# Fitting a minibinder to a Pseudomonas DUF5629 protein

The target was a DUF5629 domain-containing protein from Pseudomonas. Its binding site combined strands bearing hydrophobic side chains with loops offering backbone groups for hydrogen bonding.

Target sequence: MPMTLCEALQGADLLLIDDLHAWQFHYAPSGEPALRIDCQDGSQARHWQFNQAELAAAQYDPGEDCWRLGSHRLQCLGAFSGDNLDSAEGSDSSA

Starting binder, 64 residues: NFYKNLRFRLHAIYQIKNGEIVGAREMKNMVMSEKRFLEISDSLERQVAELPGVELFFDVEILN

This is the structural model for those sequences.
């Protein structure tokens, strides 16, 4: 389980922002911006940028299983998402 | 019952415009239930639905 949003971003294959799936995102911890997110929302291309300080301030919301980054909600899906990946275990066993 | 326990490994998502691949996202290790895959694919299809001539192709492998 990642401890920070930055750790979650490194392991993510897919990213959601405000319930939109990002078509692409680029995380560069030394970059300006540190995170770029591009979505297609119907006929609208949507783009977001965040600096490292904003990413570092993000807080995990266990009730919604998301990261709160400013006014946005981010969800990182990939190798660290244990409830919908090949690492999911236990509760769906034959017992 | 084969369908009750399906897991899907998503390898890549391709964006196709007018029959040509115009974008691709490769996945490193993304395995999910059938229900979750359908939710993701349906959401992405809706996000591109208003773009003329655009389709998505999900390169997925069914696991047991």
């Amino acid at each position: 389980m990642p401890m920070t949003l930055c750790e979650a971003l490194q392991g993510a294959d897919l990213l959601l922002i405000d319930d939109l799936h990002a078509w692409q995102f680029h995380y560069a911890p030394s970059g300006e911006p540190a995170l770029r997110i591009d979505c297609q929302d119907g006929s609208q291309a949507r783009h977001w940028q965040f600096n490292q300080a904003e990413l570092a301030a993000a807080q995990y919301d266990p009730g919604e299983d998301c990261w709160r980054l400013g006014s946005h909600r981010l969800q990182c899906l990939g190798a660290f998402s244990g409830d919908n990946l090949d690492s999911a275990e236990g509760s769906d066993s034959s017992a | 019952n084969f369908y009750k326990n399906l897991r899907f490994r998503l390898h890549a998502i391709y964006q196709i415009k007018n029959g040509e691949i115009v974008g691709a996202r490769e996945m490193k290790n993304m395995v999910m239930s059938e229900k979750r895959f359908l939710e993701i694919s349906d959401s992405l299809e809706r996000q591109v639905a208003e773009l003329p001539g655009v389709e998505l192709f999900f390169d997925v492998e069914i696991l047991n």

Initially, the binder's Ile13, Gln15 and Arg25 gathered around target Trp23, while binder residues 27 to 30 lay along target Asp13 and Leu14. The binder's helix and the following loop covered target His21, Gln40 and Gly42.

Nothing was measured in a laboratory: every structure and outcome was a computed prediction. Each mutant was compared with the template, the best design up to that point. Residues below belong to the binder unless assigned to the target.

## 1. Arg25Met

With Arg25Met, binding would probably be compromised. Arginine had hydrogen-bonded to the target backbone at Asp13, Ala22 and Trp23 and rested against target Trp23, Gln24 and Phe25. A methionine side chain cannot donate such bonds, which may explain why no reliable binding arrangement emerged.

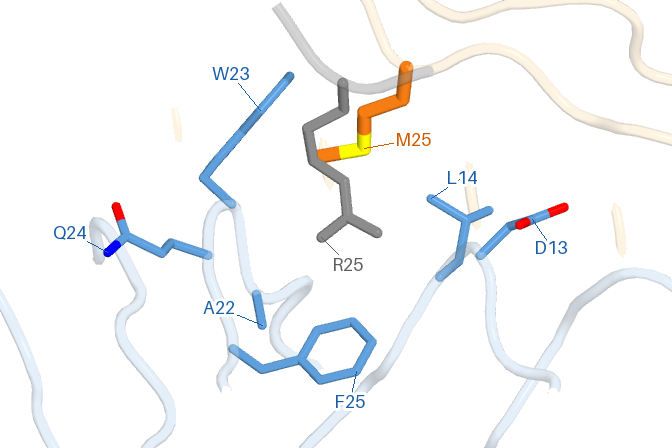
Arg25Met near target Asp13, Ala22 and Trp23, with the old side chain gray, the new one orange and target residues blue. Dashes in these pictures mark polar contacts in a single prediction; the text counts only contacts that most of the models share.

## 2. Arg25Met + Gln47Ala

Arg25Met + Gln47Ala was predicted to be unfavorable for binding. Besides the arginine, it removed a glutamine that had hydrogen-bonded to the backbone of target His21 and Gln40. The mutant could not be placed confidently, and any separate cost of alanine remained unknown.

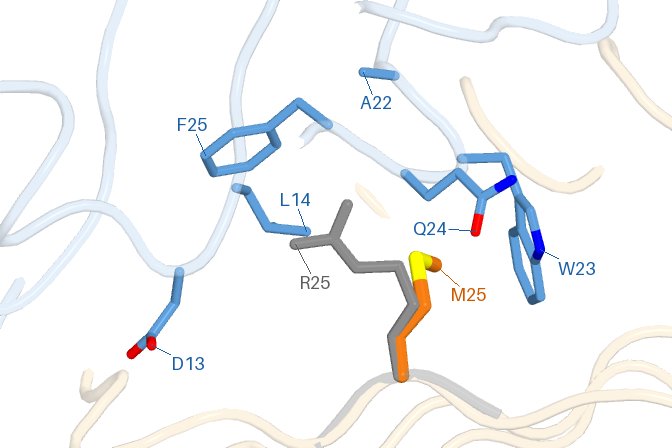
Arg25Met, overlaid on the template's pose, beside target Asp13, Ala22 and Trp23.

## 3. Gln15Asn

For Gln15Asn, the short answer was likely worse binding. Glutamine had leaned on target Trp23, whereas the mutant's placement was uncertain. Asparagine, one methylene shorter, may have lacked the reach to cover the indole ring.

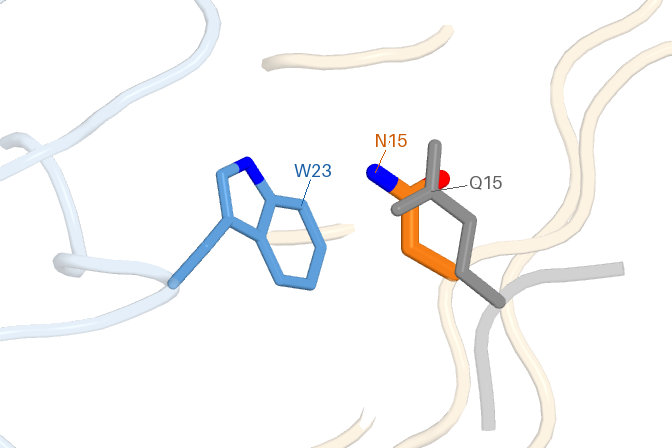
Gln15Asn beside target Trp23.

## 4. Val48Asn + Leu51His

Relative to the template, Val48Asn + Leu51His left the predicted association about the same. Both original residues had touched target Gln40. In a shifted pose, Asn48 had no steady partner, while His51 hydrogen-bonded to target Asp41. Gains and losses across the interface may have balanced, and the edits were not kept.

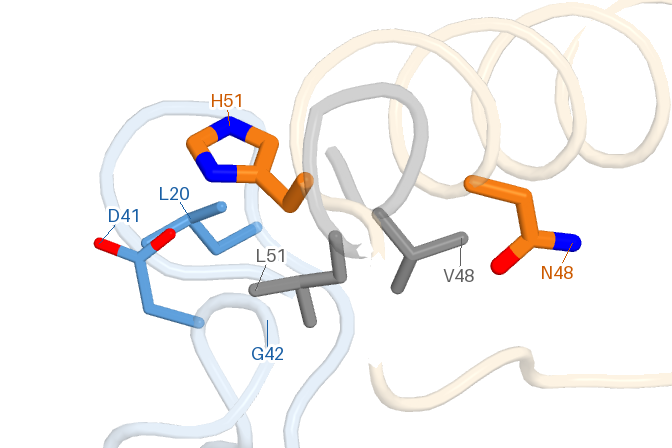
Val48Asn + Leu51His near target Leu20, Asp41 and Gly42, with the old binder overlaid on the new pose.

## 5. Met27Leu

With Met27Leu, binding would probably be unaffected. Leucine lay against target Asp13 and Leu14 just as methionine had, suggesting that either hydrophobic side chain sufficed. The template retained methionine.

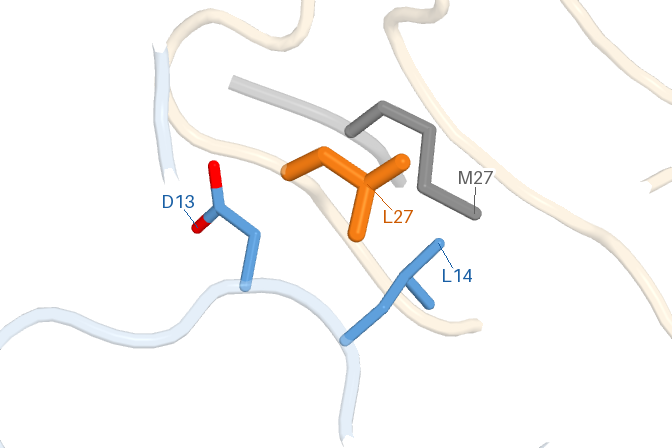
Met27Leu beside target Asp13 and Leu14.

## 6. Leu44Met

Leu44Met was computed to be favorable for binding. Both side chains reached from the helix to target His21, so the contacts alone did not explain the gain. Flexible, unbranched methionine may have fitted the ring more comfortably. This mutant became the template.

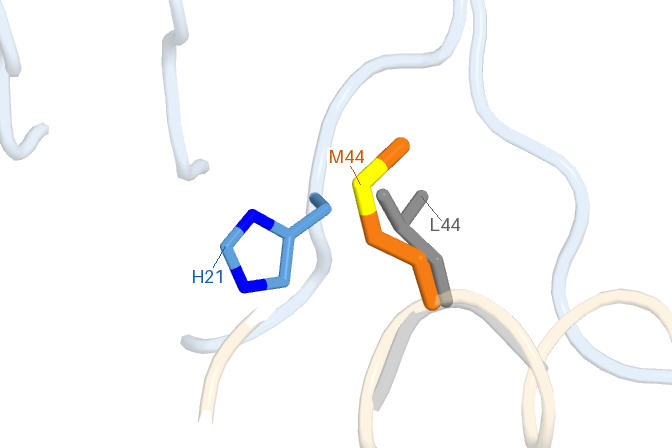
Leu44Met beside target His21.

## 7. Leu51Asn + Leu56Ile

In brief, Leu51Asn + Leu56Ile likely meant worse binding. Loop residue 51 exchanged target Gln40 for target Ser43, and Glu50 lost contact with target Gly42. Ile56 settled against target Trp23, which leucine had only grazed. The loop changes may have outweighed that gain, although neither edit was tested alone.

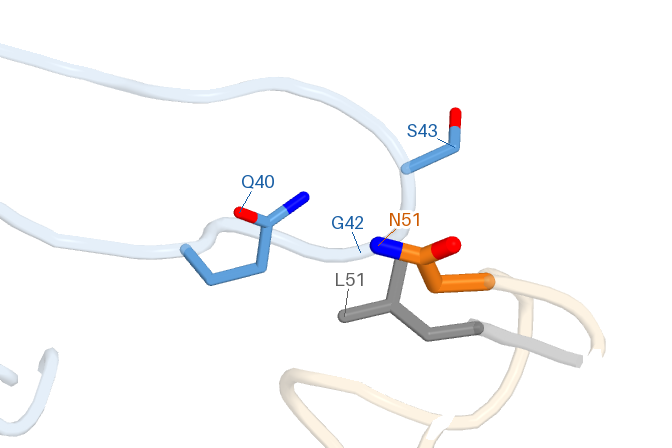
Leu51Asn near target Gln40, Gly42 and Ser43.

## 8. Met32Lys

Compared with the template, Met32Lys greatly weakened the predicted association, leaving no dependable pose. Met32, in the third strand, had made no steady target contact, so the contacts offered no explanation. The added charge might have disturbed the binder's own packing.

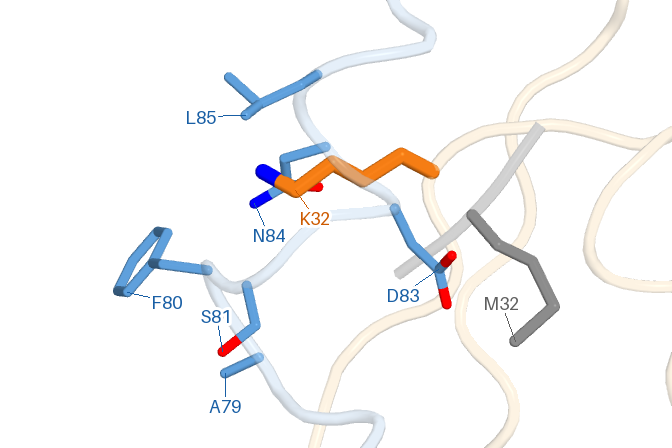
Met32Lys, overlaid on the template's pose, near target Phe80, Asp83 and Leu85.

## 9. Lys4Tyr + Tyr14Phe

With Lys4Tyr + Tyr14Phe, binding would probably be severely compromised. Loop residue Lys4 had lacked a steady target partner, and strand residue Tyr14 had only brushed target Trp23. Such sparse contacts did not explain why the mutant had no convincing placement, or which edit was responsible.

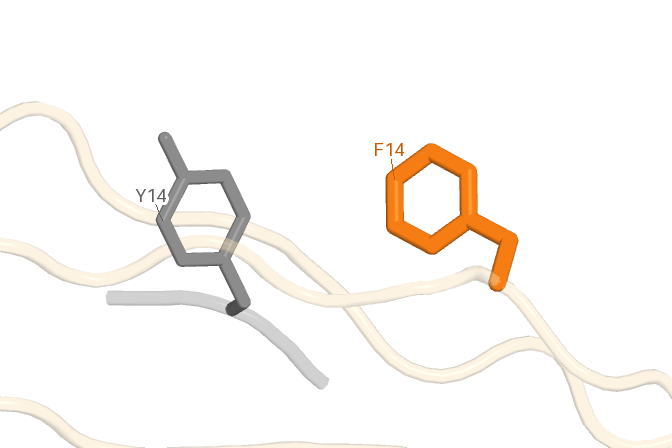
Tyr14Phe, overlaid on the template's pose, with no target residue close enough to draw.

## 10. Phe2Tyr + Arg25Met

Phe2Tyr + Arg25Met was predicted to be highly unfavorable for binding, and its pose was uncertain. Phe2 had made no lasting target contact, whereas Arg25 had bonded to the backbone of target Asp13. Mutant 1 made arginine loss the likelier cause, without excluding an effect of Tyr2.

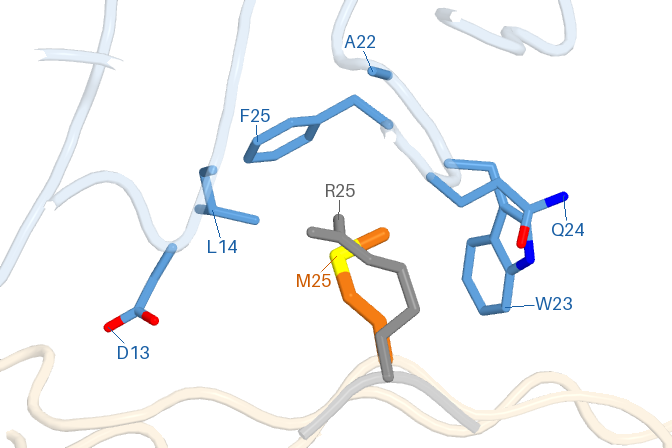
Arg25Met, overlaid on the template's pose, near target Asp13, Trp23 and Gln24.

## 11. Ser43His

The forecast for Ser43His was much better binding. Serine, on the helix, had scarcely reached target His21. Histidine packed against that residue and hydrogen-bonded to the backbone of target Asp19, so its larger, polar ring apparently bridged a gap. The edit joined Leu44Met in the template.

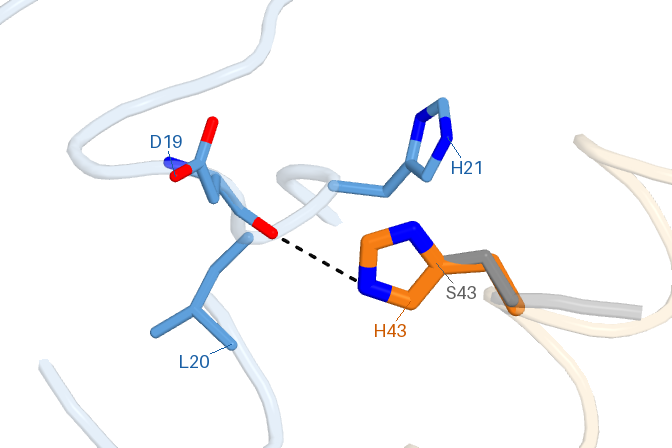
Ser43His beside target Asp19, Leu20 and His21.

## 12. Lys28Gln + Ile40His

Relative to the new template, Lys28Gln + Ile40His weakened the modelled association. Gln28 kept the main-chain bond to target Asp13 but lost lysine's packing there and its bond to the backbone of target Gln10. His40 added a hydrogen bond to target His21 and contact with target Leu77. Losing a positive charge beside an aspartate may have cost more, but the edits were not separated.

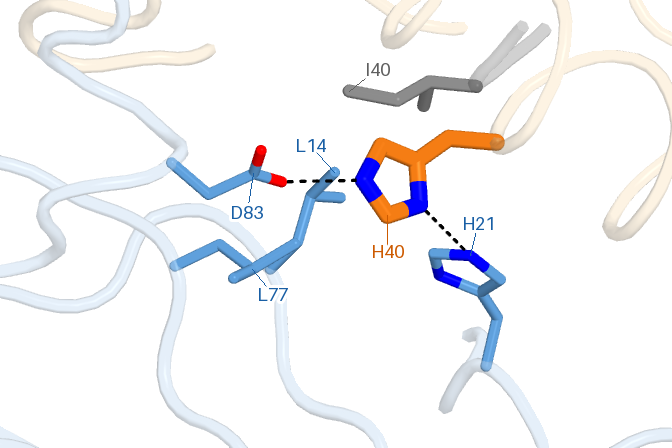
Ile40His among target Leu14, His21, Leu77 and Asp83.

## 13. Arg25Tyr + Glu50Ser

With Arg25Tyr + Glu50Ser, binding would probably be greatly impaired. Arg25 had bonded to the backbone of target Asp13 and Trp23, and Glu50 to that of target Ser43. With both replaced, no trustworthy pose remained, and this mutant alone could not apportion the loss.

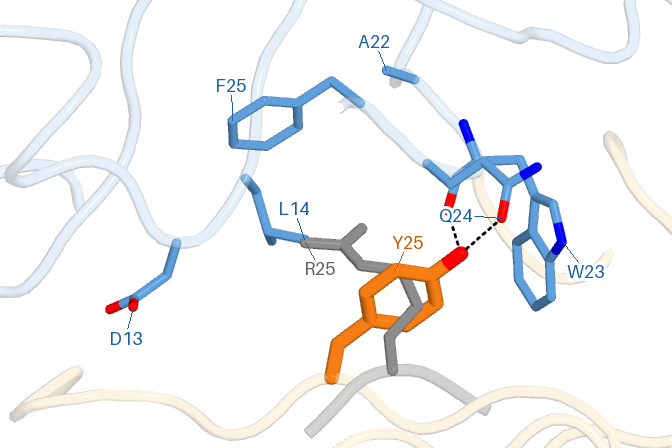
Arg25Tyr near target Asp13, Trp23 and Gln24.

## 14. Met30Tyr

Met30Tyr was computed to be strongly unfavorable for binding. The loop methionine had nestled among target Asp13, Leu14 and Leu77. A broad, rigid ring may have been unable to occupy that space, leaving the binder without a well-defined placement.

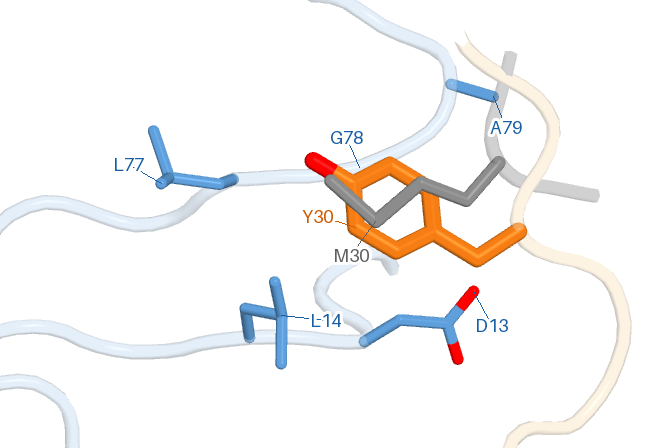
Met30Tyr among target Asp13, Leu14 and Leu77.

## 15. Leu51Glu

In short, Leu51Glu likely meant much worse binding. Leucine had rested on target Gln40, but glutamate only skimmed target Gln40 and Gly42. Ile40, Val48 and Glu50 also lost contacts, suggesting that a charge in this loop unsettled the neighboring helix as well.

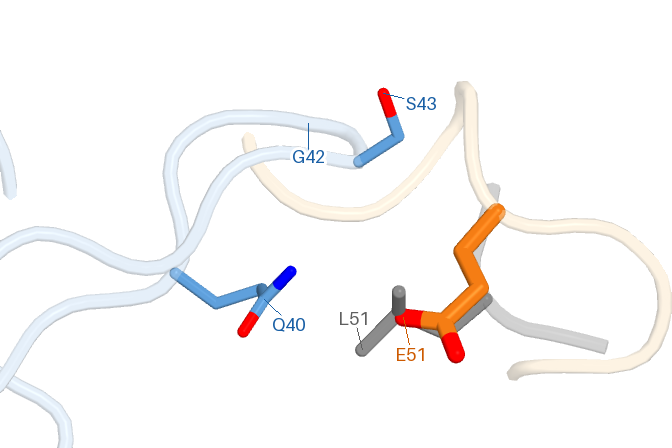
Leu51Glu near target Gln40, Gly42 and Ser43.

## 16. Arg25Tyr

Against the template, Arg25Tyr sharply weakened the predicted association. Even with Glu50 intact, no reliable pose was found. Tyrosine presumably could not reproduce the way arginine's guanidinium group bonded to the backbone of target Asp13 and Trp23.

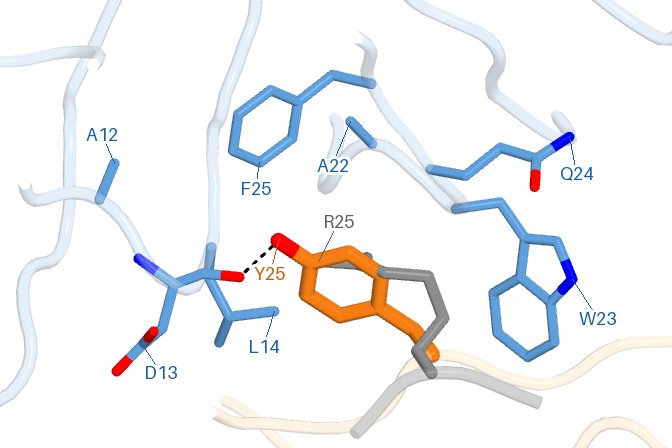
Arg25Tyr beside target Ala12, Asp13, Trp23 and Gln24.

## 17. Gln15Tyr

With Gln15Tyr, binding would probably be badly compromised. Glutamine's contact with target Trp23 gave way to an uncertain placement. Together with the asparagine result, this suggested a need for a side chain that was both long and slender.

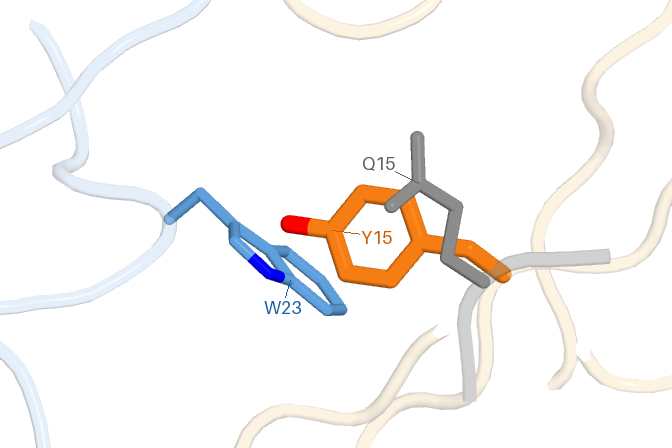
Gln15Tyr, overlaid on the template's pose, beside target Trp23.

## 18. Ile13Leu

Ile13Leu was predicted to be very unfavorable for binding. Leucine still touched target Trp23, but Arg25 lost its hydrogen bond to that residue and its packing on target Trp23 and Gln24, meeting target Phe25 instead. Moving a methyl branch had apparently displaced the nearby arginine.

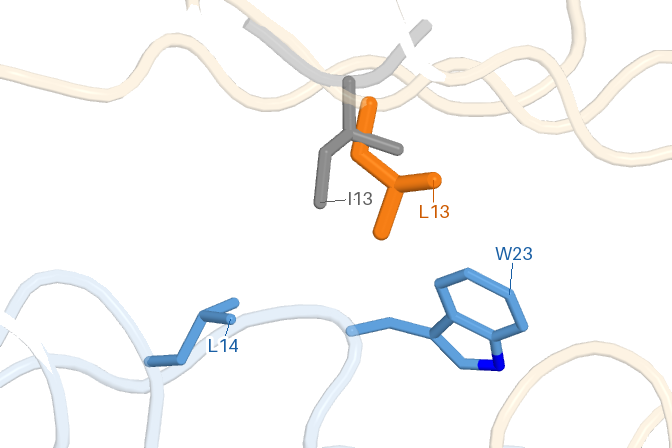
Ile13Leu near target Leu14 and Trp23.

## 19. Gln15Met + Lys28Arg

The outlook for Gln15Met + Lys28Arg was likely better binding. Methionine, similar to glutamine in length, preserved contact with target Trp23. Arg28 kept the hydrogen bonds to target Gln10 and Asp13, adding a bond to the backbone of target Ala12 and a salt bridge with target Asp13. These additions plausibly helped, though neither edit was isolated. Both were kept.

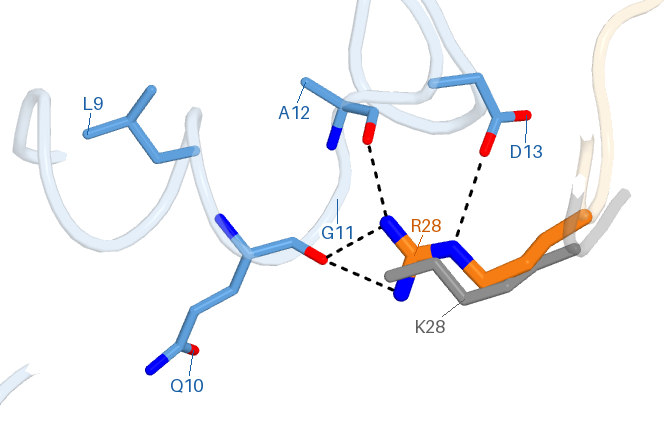
Lys28Arg beside target Gln10, Ala12 and Asp13.

## The resulting design

The best design carried Gln15Met + Lys28Arg + Ser43His + Leu44Met and was predicted to bind far better than the starting binder. Its confidently modelled interface also included salt bridges from Arg7 to target Asp86 and from Arg36 to target Asp83.

Final sequence: NFYKNLRFRLHAIYMIKNGEIVGAREMRNMVMSEKRFLEISDHMERQVAELPGVELFFDVEILN

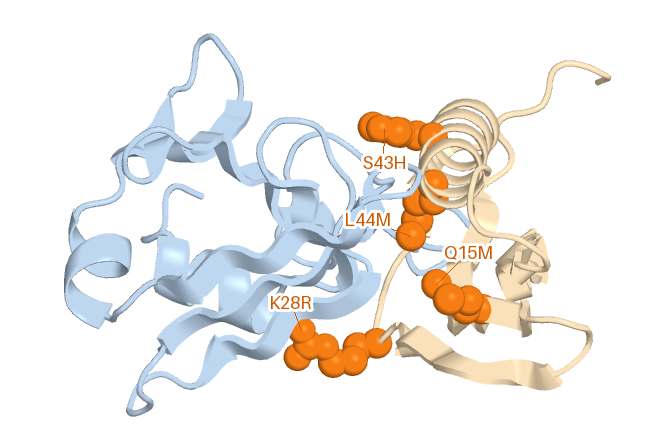
The whole final complex, with the target pale blue, the binder pale orange and side chains that differ from the start shown as orange spheres.

## What this target wants from a binder

The predictions favored hydrogen bonds to the target's backbone: Arg25 at target Asp13 and Trp23, His43 at target Asp19, and a long, positive residue 28 around target Gln10 to Asp13. Gln47 made similar bonds, although it was never edited alone.

Around these, they favored closely fitting nonpolar side chains: Ile13 and methionine at 15 (or the similarly slender glutamine) against target Trp23, methionine or leucine at 27 and Met30 against target Leu14, Met44 against target His21, and Leu51 against target Gln40.

They disfavored replacing Arg25, putting tyrosine at 15 or 30, shortening residue 15, and introducing lysine at 32 or glutamate at 51. Even an isomer swap at 13, or edits to residues with little target contact, carried large predicted costs.